Side-chain recognition between a helical minibinder and a Polaribacter glyoxalase

The target, a glyoxalase from Polaribacter or one domain of it, has the sequence: MNKERPKLPDLINAQTTKVEAFQNSIIRPVIKMQHHLIIAFFKQYLQKRKIDISSLSEEKKKLKIKSIFEKDINFKNLILGIIIGHFSVEEYLSYTQNLTEFNRRVIQIIIQRLQDSLSEI

The starting binder, 90 residues long, has the sequence: MSEEEREFEELLRKYRFLFEDDDEDDSDDIREIRGNFRRFRDNFRRNFRAVVEQDSGEDEEEVRAILRDLIGIFRGPLEFFAALLESEKS

Predicted complex (target, then binder):
Amino acid sequence: MNKERPKLPDLINAQTTKVEAFQNSIIRPVIKMQHHLIIAFFKQYLQKRKIDISSLSEEKKKLKIKSIFEKDINFKNLILGIIIGHFSVEEYLSYTQNLTEFNRRVIQIIIQRLQDSLSEI
Amino acid sequence: MSEEEREFEELLRKYRFLFEDDDEDDSDDIREIRGNFRRFRDNFRRNFRAVVEQDSGEDEEEVRAILRDLIGIFRGPLEFFAALLESEKS
């Protein structure tokens, strides 16, 4: 079968590789460095909003975490600010070259981290 | 000193209590947040100074826009933490 000839693999993946490189070399390490702060802010968020998740099943706790980030744009922006606030100026400028995609990736990584850390919440 | 530089210094002064007070009654979570905010302050001061001292040929309005963005990134978390501390005292 002759599908469209693949574009040059290195050229086709250049933009994706740059995004993945930034994510793996900058975003993920900063999120890891900020693990305990993220946990602390999330716990304080729940307390201030009087949201009690202690009686929820693990599956329902994970859904609640995802729902909070989907519905509360102010909390989402706070968390983004915490992560971006640790960037150098050069890293910040690189981040803004693909802002929507990087914001989405940061939030997805943080949601997964919280869902994997239920014992600390 | 530019308007943005003055605004940043006023922000640091307004929220100084978040960075310098460790209360023995604070929870471990509050201590963790406060320690991180000291690191945020130090990082934002370095970034802010780097932008101000940059001689890259960028025009002054573009530099000021970057400085305003940095102030906004820093202000939001400070306001949130200050509000949390006030609710904890009640």
């Amino acid at each position: 079968m002759n599908k469209e000839r693949p574009k040059l693999p290195d050229l086709i993946n250049a933009q994706t590789t740059k995004v993945e490189a930034f994510q793996n070399s900058i975003i993920r390490p900063v999120i890891k460095m900020q693990h305990h702060l993220i946990i602390a802010f999330f716990k304080q968020y729940l307390q201030k909003r009087k949201i009690d998740i202690s009686s929820l099943s693990e599956e329902k706790k994970k859904l609640k975490i995802k729902s909070i980030f989907e519905k509360d744009i102010n909390f989402k922006n706070l968390i983004l600010g915490i992560i971006i606030g640790h960037f150098s100026v050069e890293e910040y400028l690189s981040y803004t070259q693909n802002l929507t995609e990087f914001n989405r990736r940061v939030i997805q990584i943080i949601i997964q981290r919280l869902q994997d850390s239920l014992s600390e919440i | 000193m530019s308007e943005e530089e003055r605004e940043f210094e006023e922000l640091l002064r307004k929220y100084r209590f978040l960075f310098e007070d460790d209360d023995e009654d604070d929870s471990d979570d509050i201590r963790e947040i406060r320690g991180n905010f000291r690191r945020f302050r130090d990082n934002f001061r370095r970034n802010f100074r780097a932008v101000v001292e940059q001689d890259s040929g960028e025009d002054e309005e573009e530099v000021r826009a970057i400085l305003r963005d940095l102030i906004g990134i820093f202000r939001g978390p400070l306001e949130f933490f200050a509000a949390l501390l006030e609710s904890e005292k009640s």

The site is mostly helical. Target Leu37, Phe41 and Leu78 form a hydrophobic patch, and the surface continues past Gly85, His86 and a short loop to Val89, Tyr92 and Leu93. The binder covers it with its second and third helices. All structures and effects here are computed, and none is confirmed by experiment. Each variant mutates the template, meaning the best binder so far, and is compared with it.

The modeled complex suggests that leucine in place of Phe37, on the second helix, loosens binding. Phe37 lies against target Phe41, and the variant has no reliable placement on the target. The starting interface may depend on that aromatic pairing.

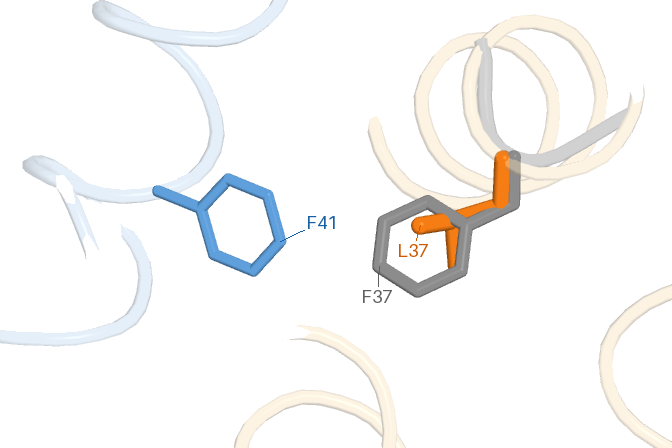
Leucine in place of binder Phe37 near target Phe41, with the old side chain gray, the new one orange and target residues blue. In every panel, a dashed line is a polar contact in that particular model; the text counts only contacts that most of the models share.

A form with aspartate in place of Glu32, tryptophan in place of Asn47, isoleucine in place of Phe80 and tyrosine in place of Leu84 is predicted to grip the target about as tightly. Trp47 keeps the hydrogen bond to the backbone of target Phe87 and extends to target Tyr92, while Asp32 hydrogen-bonds to target His36. However, the binder shifts, and its Asp29 loses a salt bridge to target Lys43. Gains and losses may cancel, and the template stands.

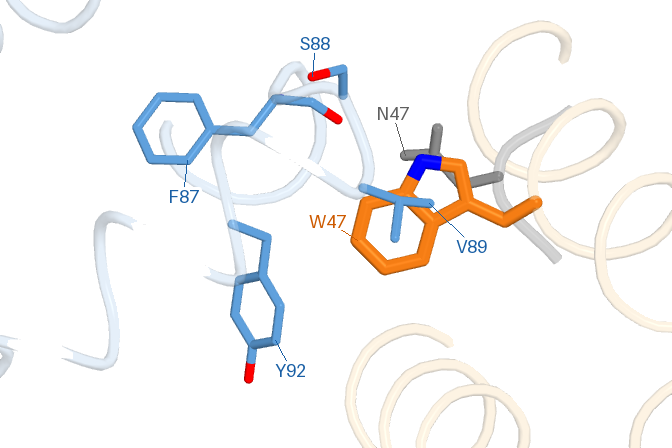
Tryptophan in place of binder Asn47, with target Phe87, Ser88, Val89 and Tyr92.

According to the prediction, phenylalanine in place of Leu84, on the third helix, makes the binder worse at holding the target. Leu84 rests against target Gln44 and Lys48. A rigid ring may fit poorly there in this template, but the variant's position is too uncertain to show why.

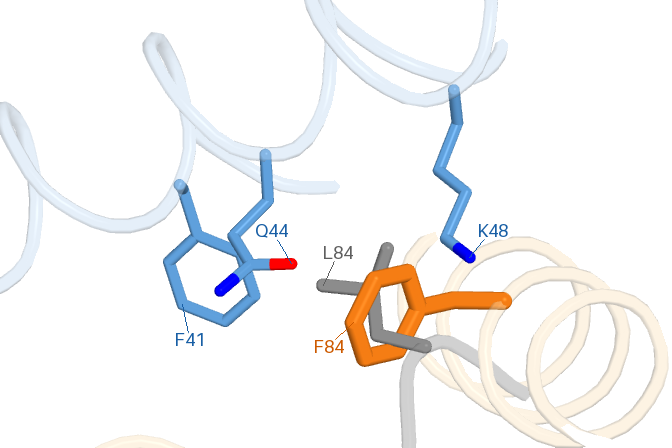
Phenylalanine in place of binder Leu84, with target Phe41, Gln44 and Lys48.

Modeling suggests that phenylalanine in place of Ile33 greatly loosens binding. Ile33, on the second helix, nestles among target Leu37, Ala40 and Phe41. No convincing complex emerges, plausibly because the ring is too bulky for that space.

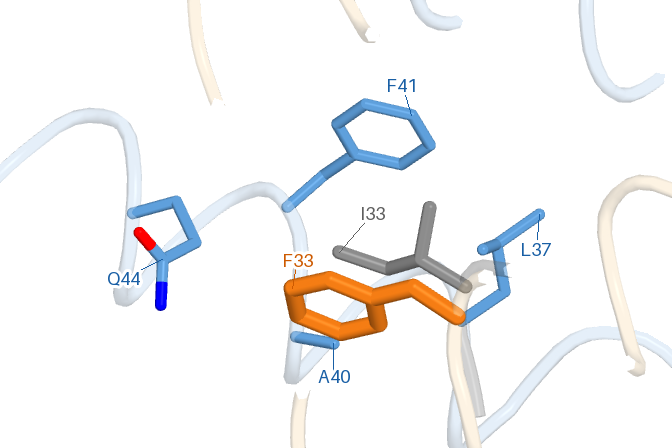
Phenylalanine in place of binder Ile33, overlaid on the earlier pose, with target Leu37, Ala40, Phe41 and Gln44.

The form with alanine in place of Asn36 is expected to grip less tightly. Asn36 leans on target Leu37, which a lone methyl group may not reach. The variant docks uncertainly, so the cause remains a guess.

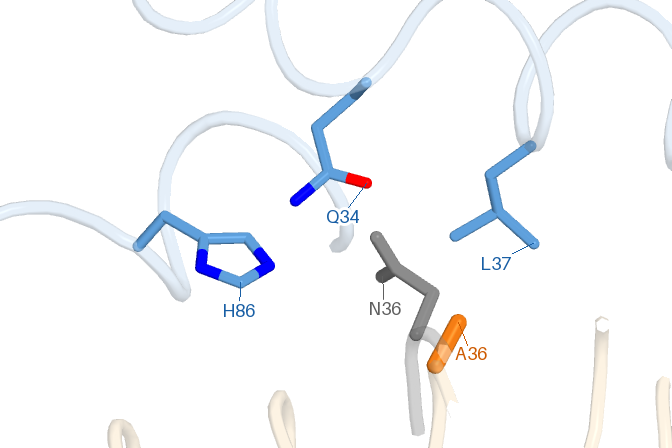
Alanine in place of binder Asn36, with target Gln34, Leu37 and His86.

By the prediction, valine in place of Ile33 leaves the binder worse at holding the target, again without a dependable pose. Valine is one carbon shorter and may underfill the space beside target Leu37 and Phe41. Since larger and smaller residues both lose ground, isoleucine seems well matched to it.

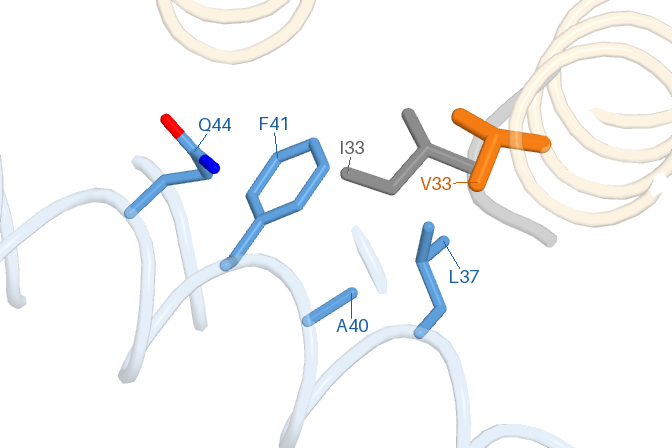
Valine in place of binder Ile33, with target Leu37, Ala40, Phe41 and Gln44.

The model suggests that leucine in place of Asn36, glutamate in place of Asp69, alanine in place of Ile73 and lysine in place of Leu84 together loosen binding sharply. In the template, Asp69 hydrogen-bonds to target Tyr92, and Ile73 covers target Gly81, Ile84 and Tyr92. Alanine removes much of that cover, and Lys84 could repel target Lys48, but with no credible pose the blame cannot be divided.

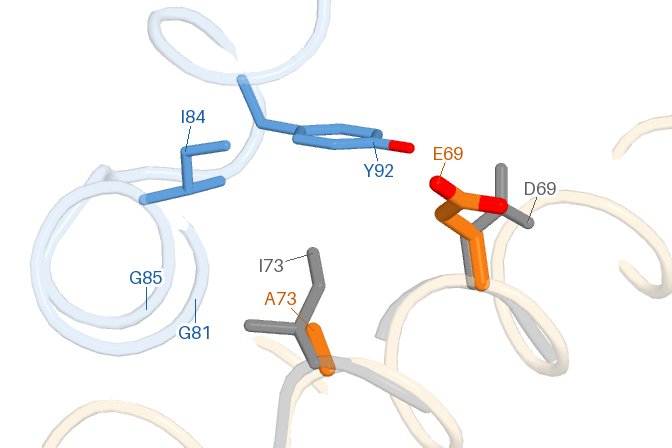
Alanine in place of binder Ile73 and glutamate in place of Asp69, overlaid on the earlier pose, with target Gly81, Ile84, Gly85 and Tyr92.

A form with glutamate in place of Asp29, isoleucine in place of Phe40, phenylalanine in place of Asn47 and phenylalanine in place of Leu84 is predicted to grip far more tightly, and becomes the template. Phe47 gives up a backbone hydrogen bond to nest among target Ile84, Phe87, Val89 and Tyr92, a largely nonpolar cluster suited to a ring. Ile40 covers target Gly85 as well as His86, Phe84 meets target Phe41 and Gln44, and Glu29 lacks the old salt bridge. No mutation can claim the gain alone. Phe84 is unfavorable by itself in the starting binder, so its effect either depends on the others or is outweighed by them.

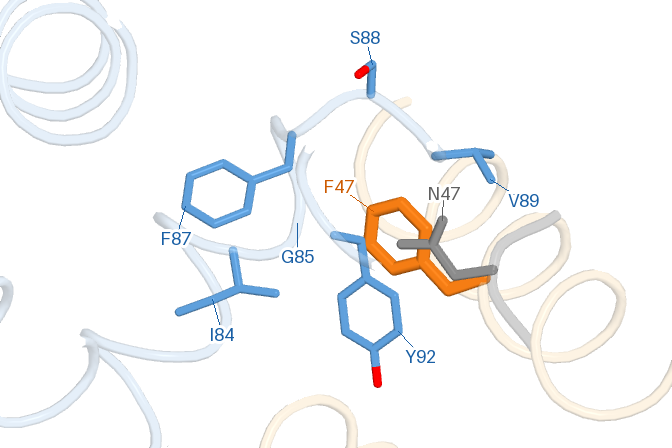
Phenylalanine in place of binder Asn47, the old binder overlaid on the new pose, with target Ile84, Phe87, Val89 and Tyr92.

According to the prediction, methionine in place of Ala50 makes the binder worse at holding the target. Ala50, on the second helix, touches target Leu93, and methionine also reaches target Val89 and Tyr92. The added contacts do not explain the loss, though confining a long, flexible side chain may carry a cost.

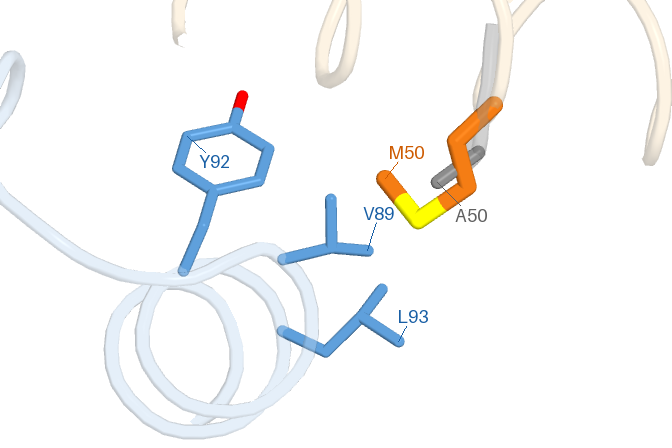
Methionine in place of binder Ala50, with target Val89, Tyr92 and Leu93.

The modeled complex suggests that leucine in place of Phe37, now in the revised template, leaves binding essentially unchanged. The contact with target Phe41 disappears, and the leucine finds no lasting partner. Unlike the starting binder, this template may be anchored well enough elsewhere to absorb the loss. Phe37 is retained.

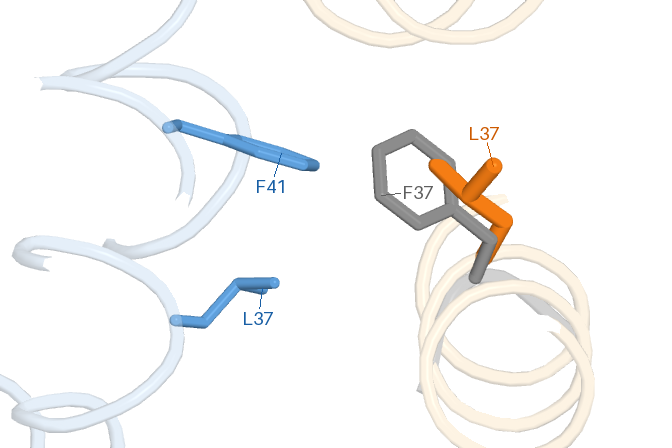
Leucine in place of binder Phe37, with target Leu37 and Phe41.

The form with arginine in place of Glu29, phenylalanine in place of Ile66, tyrosine in place of Leu70 and glutamate in place of Pro77 has a far weaker predicted grip and no trustworthy placement. Ile66 and Leu70 lie against target Thr96 and Tyr92, respectively, where rings might crowd. Pro77 faces target Leu78, Gly81 and Ile82, a poor setting for a charge. Any of these changes could be responsible.

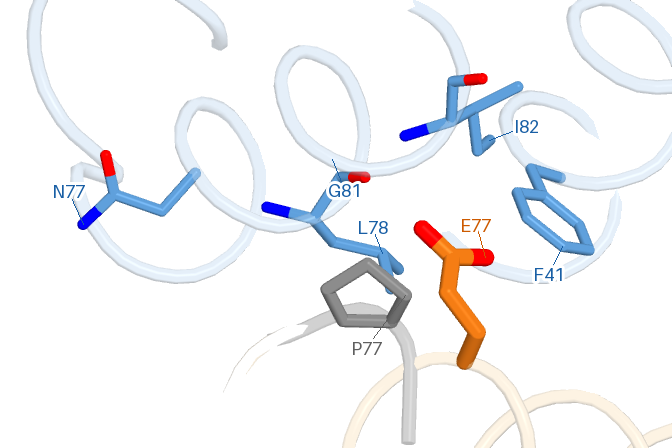
Glutamate in place of binder Pro77, with target Asn77, Leu78, Gly81 and Ile82.

In the prediction, valine in place of Ile40 makes the binder no better or worse at holding the target. Valine still covers target Gly85 and His86, so either branched side chain seems adequate. Elsewhere, binder Asp69 gains hydrogen bonds while Phe80 and Phe84 lose some packing. The template keeps isoleucine.

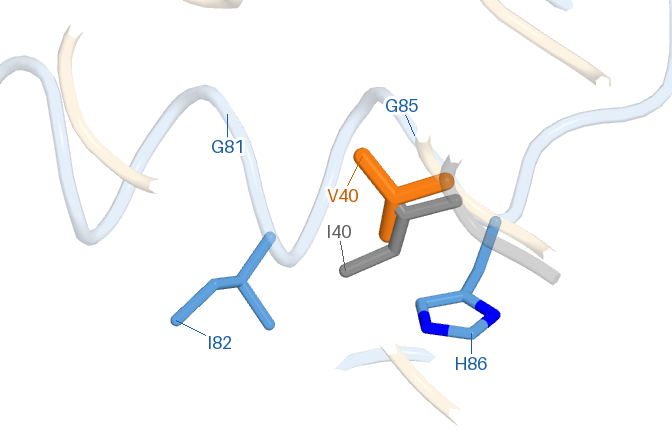
Valine in place of binder Ile40, with target Gly81, Ile82, Gly85 and His86.

Modeling suggests that valine in place of Ile73, on the third helix, does not appreciably change binding. The side chain trades target Ile84 for target Leu80, one hydrophobic partner for another. The mutation is not carried forward.

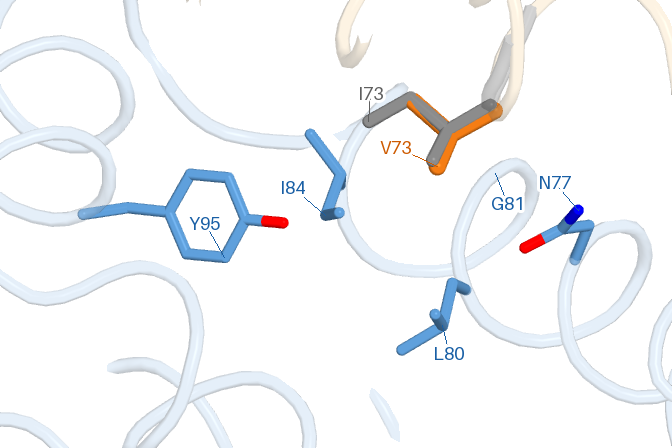
Valine in place of binder Ile73, with target Leu80, Gly81 and Ile84.

A form with glutamine in place of both Arg39 and Ile40, leucine in place of Phe47 and glutamate in place of Gln54 is computed to grip much less tightly. Arg39 and Ile40 both rest on target His86, and Phe47 fills the cluster around target Tyr92, whereas Gln54 only grazes target Leu93. Polarity at position 40 and the missing ring at 47 are plausible causes, but neither is isolated and the pose is unresolved.

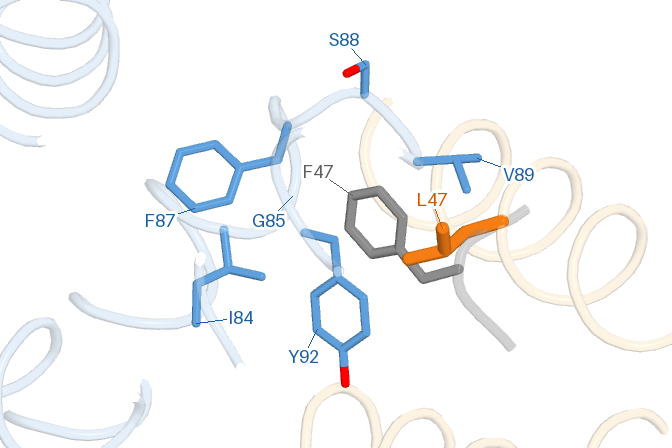
Leucine in place of binder Phe47, with target Ile84, Phe87, Val89 and Tyr92.

According to the prediction, serine in place of Phe47 makes the binder far worse at holding the target. Serine only brushes target Phe87, Ser88 and Val89, and no longer reaches target Ile84 or Tyr92. Binder Arg46 also leaves target Val89. This single mutation points to the ring as a major anchor of the template.

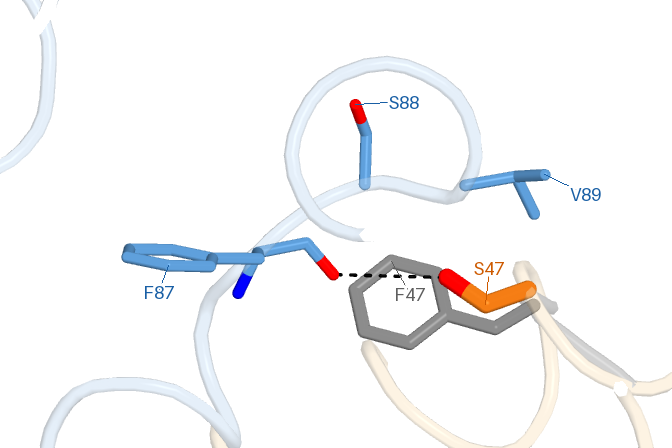
Serine in place of binder Phe47, the old binder overlaid on the new pose, with target Phe87, Ser88 and Val89.

The modeled complex suggests that leucine in place of Glu29, histidine in place of Arg39, tryptophan in place of Val51 and histidine in place of Ser87 together loosen binding greatly. His39 gains a hydrogen bond to target His86, but His87 loses the serine's bond to target Gln44, and Trp51 finds no stable partner. Binder Phe37, Ile40 and Phe44 part from target Phe41, His86 and Gly85, respectively. The new bond apparently cannot repay that lost packing.

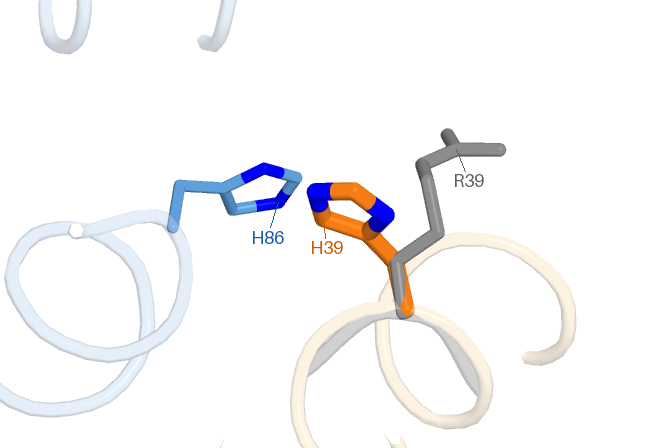
Histidine in place of binder Arg39, with target His86.

The form with serine in place of Pro77 is predicted to grip more tightly, and becomes the template. Proline packs against target Leu78, Gly81 and Ile82 but cannot donate a hydrogen bond. Serine stays against target Leu78 and bonds to the backbone of target Asn77 and Leu78. Hydrogen bonds also form between the backbone of binder Gly72 and target Asn77, and between binder Asp69 and target Asn103. A small donor probably lets the third helix seat better.

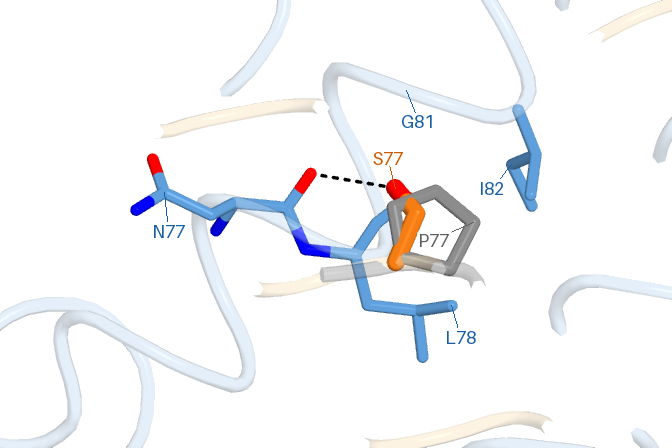
Serine in place of binder Pro77, with target Asn77, Leu78, Gly81 and Ile82.

By the prediction, glycine in place of Ala50, leucine in place of both Ile66 and Phe80, and tyrosine in place of Glu88 make the binder much worse at holding the target. Leu80 keeps target Phe41 and Leu78 but falls short of target Tyr45 and Phe75. Gly50 loses target Leu93 and may destabilize its helix. Leu66 still meets target Thr96, and Tyr88 makes no persistent contact. Thinner packing is a likely cause, though no single mutation can be blamed.

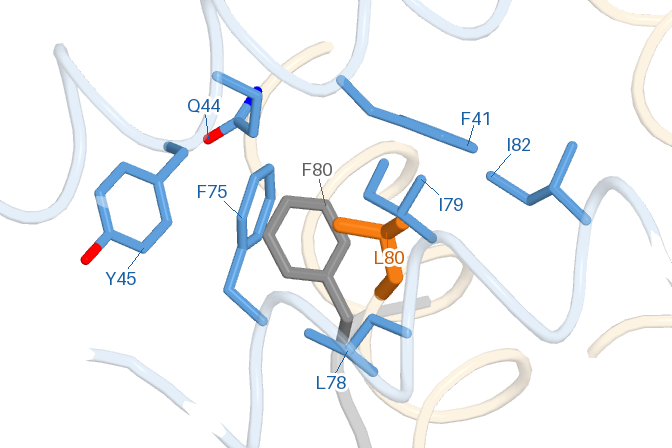
Leucine in place of binder Phe80, with target Phe41, Tyr45, Phe75 and Leu78.

The best design carries Glu29, Ile40, Phe47, Ser77 and Phe84. It has a confidently modeled interface and is predicted to bind far better than the starting binder.

Its sequence is: MSEEEREFEELLRKYRFLFEDDDEDDSDEIREIRGNFRRIRDNFRRFFRAVVEQDSGEDEEEVRAILRDLIGIFRGSLEFFAAFLESEKS

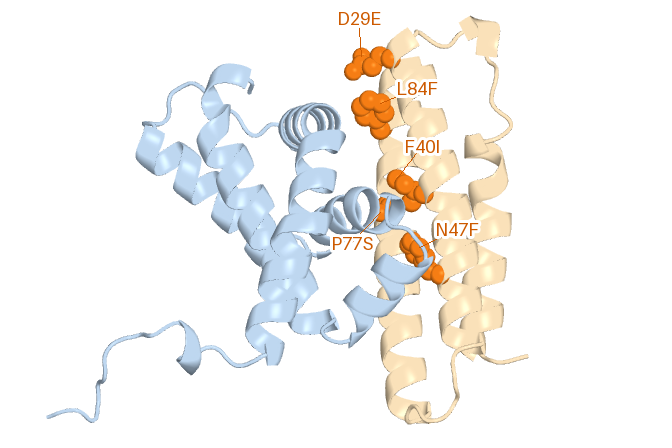
The whole final complex, with the target pale blue, the binder pale orange and the side chains that differ from the start as orange spheres.

For this target, the predictions favor hydrophobic anchors at both ends of the site. At one end, binder position 47 calls for a ring, here phenylalanine, among target Ile84, Phe87, Val89 and Tyr92. At the other, binder Ile33, Phe37, Phe80 and Phe84 gather around target Phe41. Isoleucine is preferred at 33 in the starting binder, the need for Phe37 depends on the template, and the evidence for Phe80 and Phe84 comes only from combined mutations.

Between the anchors, the predictions favor compact side chains: isoleucine or valine at binder positions 40 and 73, and serine at 77 to hydrogen-bond with the target backbone. They weigh against resizing Ile33, trimming Asn36 to alanine, lengthening Ala50 to methionine and, especially, putting a small polar residue at 47. Added contacts count for little in these models unless the side chain fits and the surrounding packing is preserved.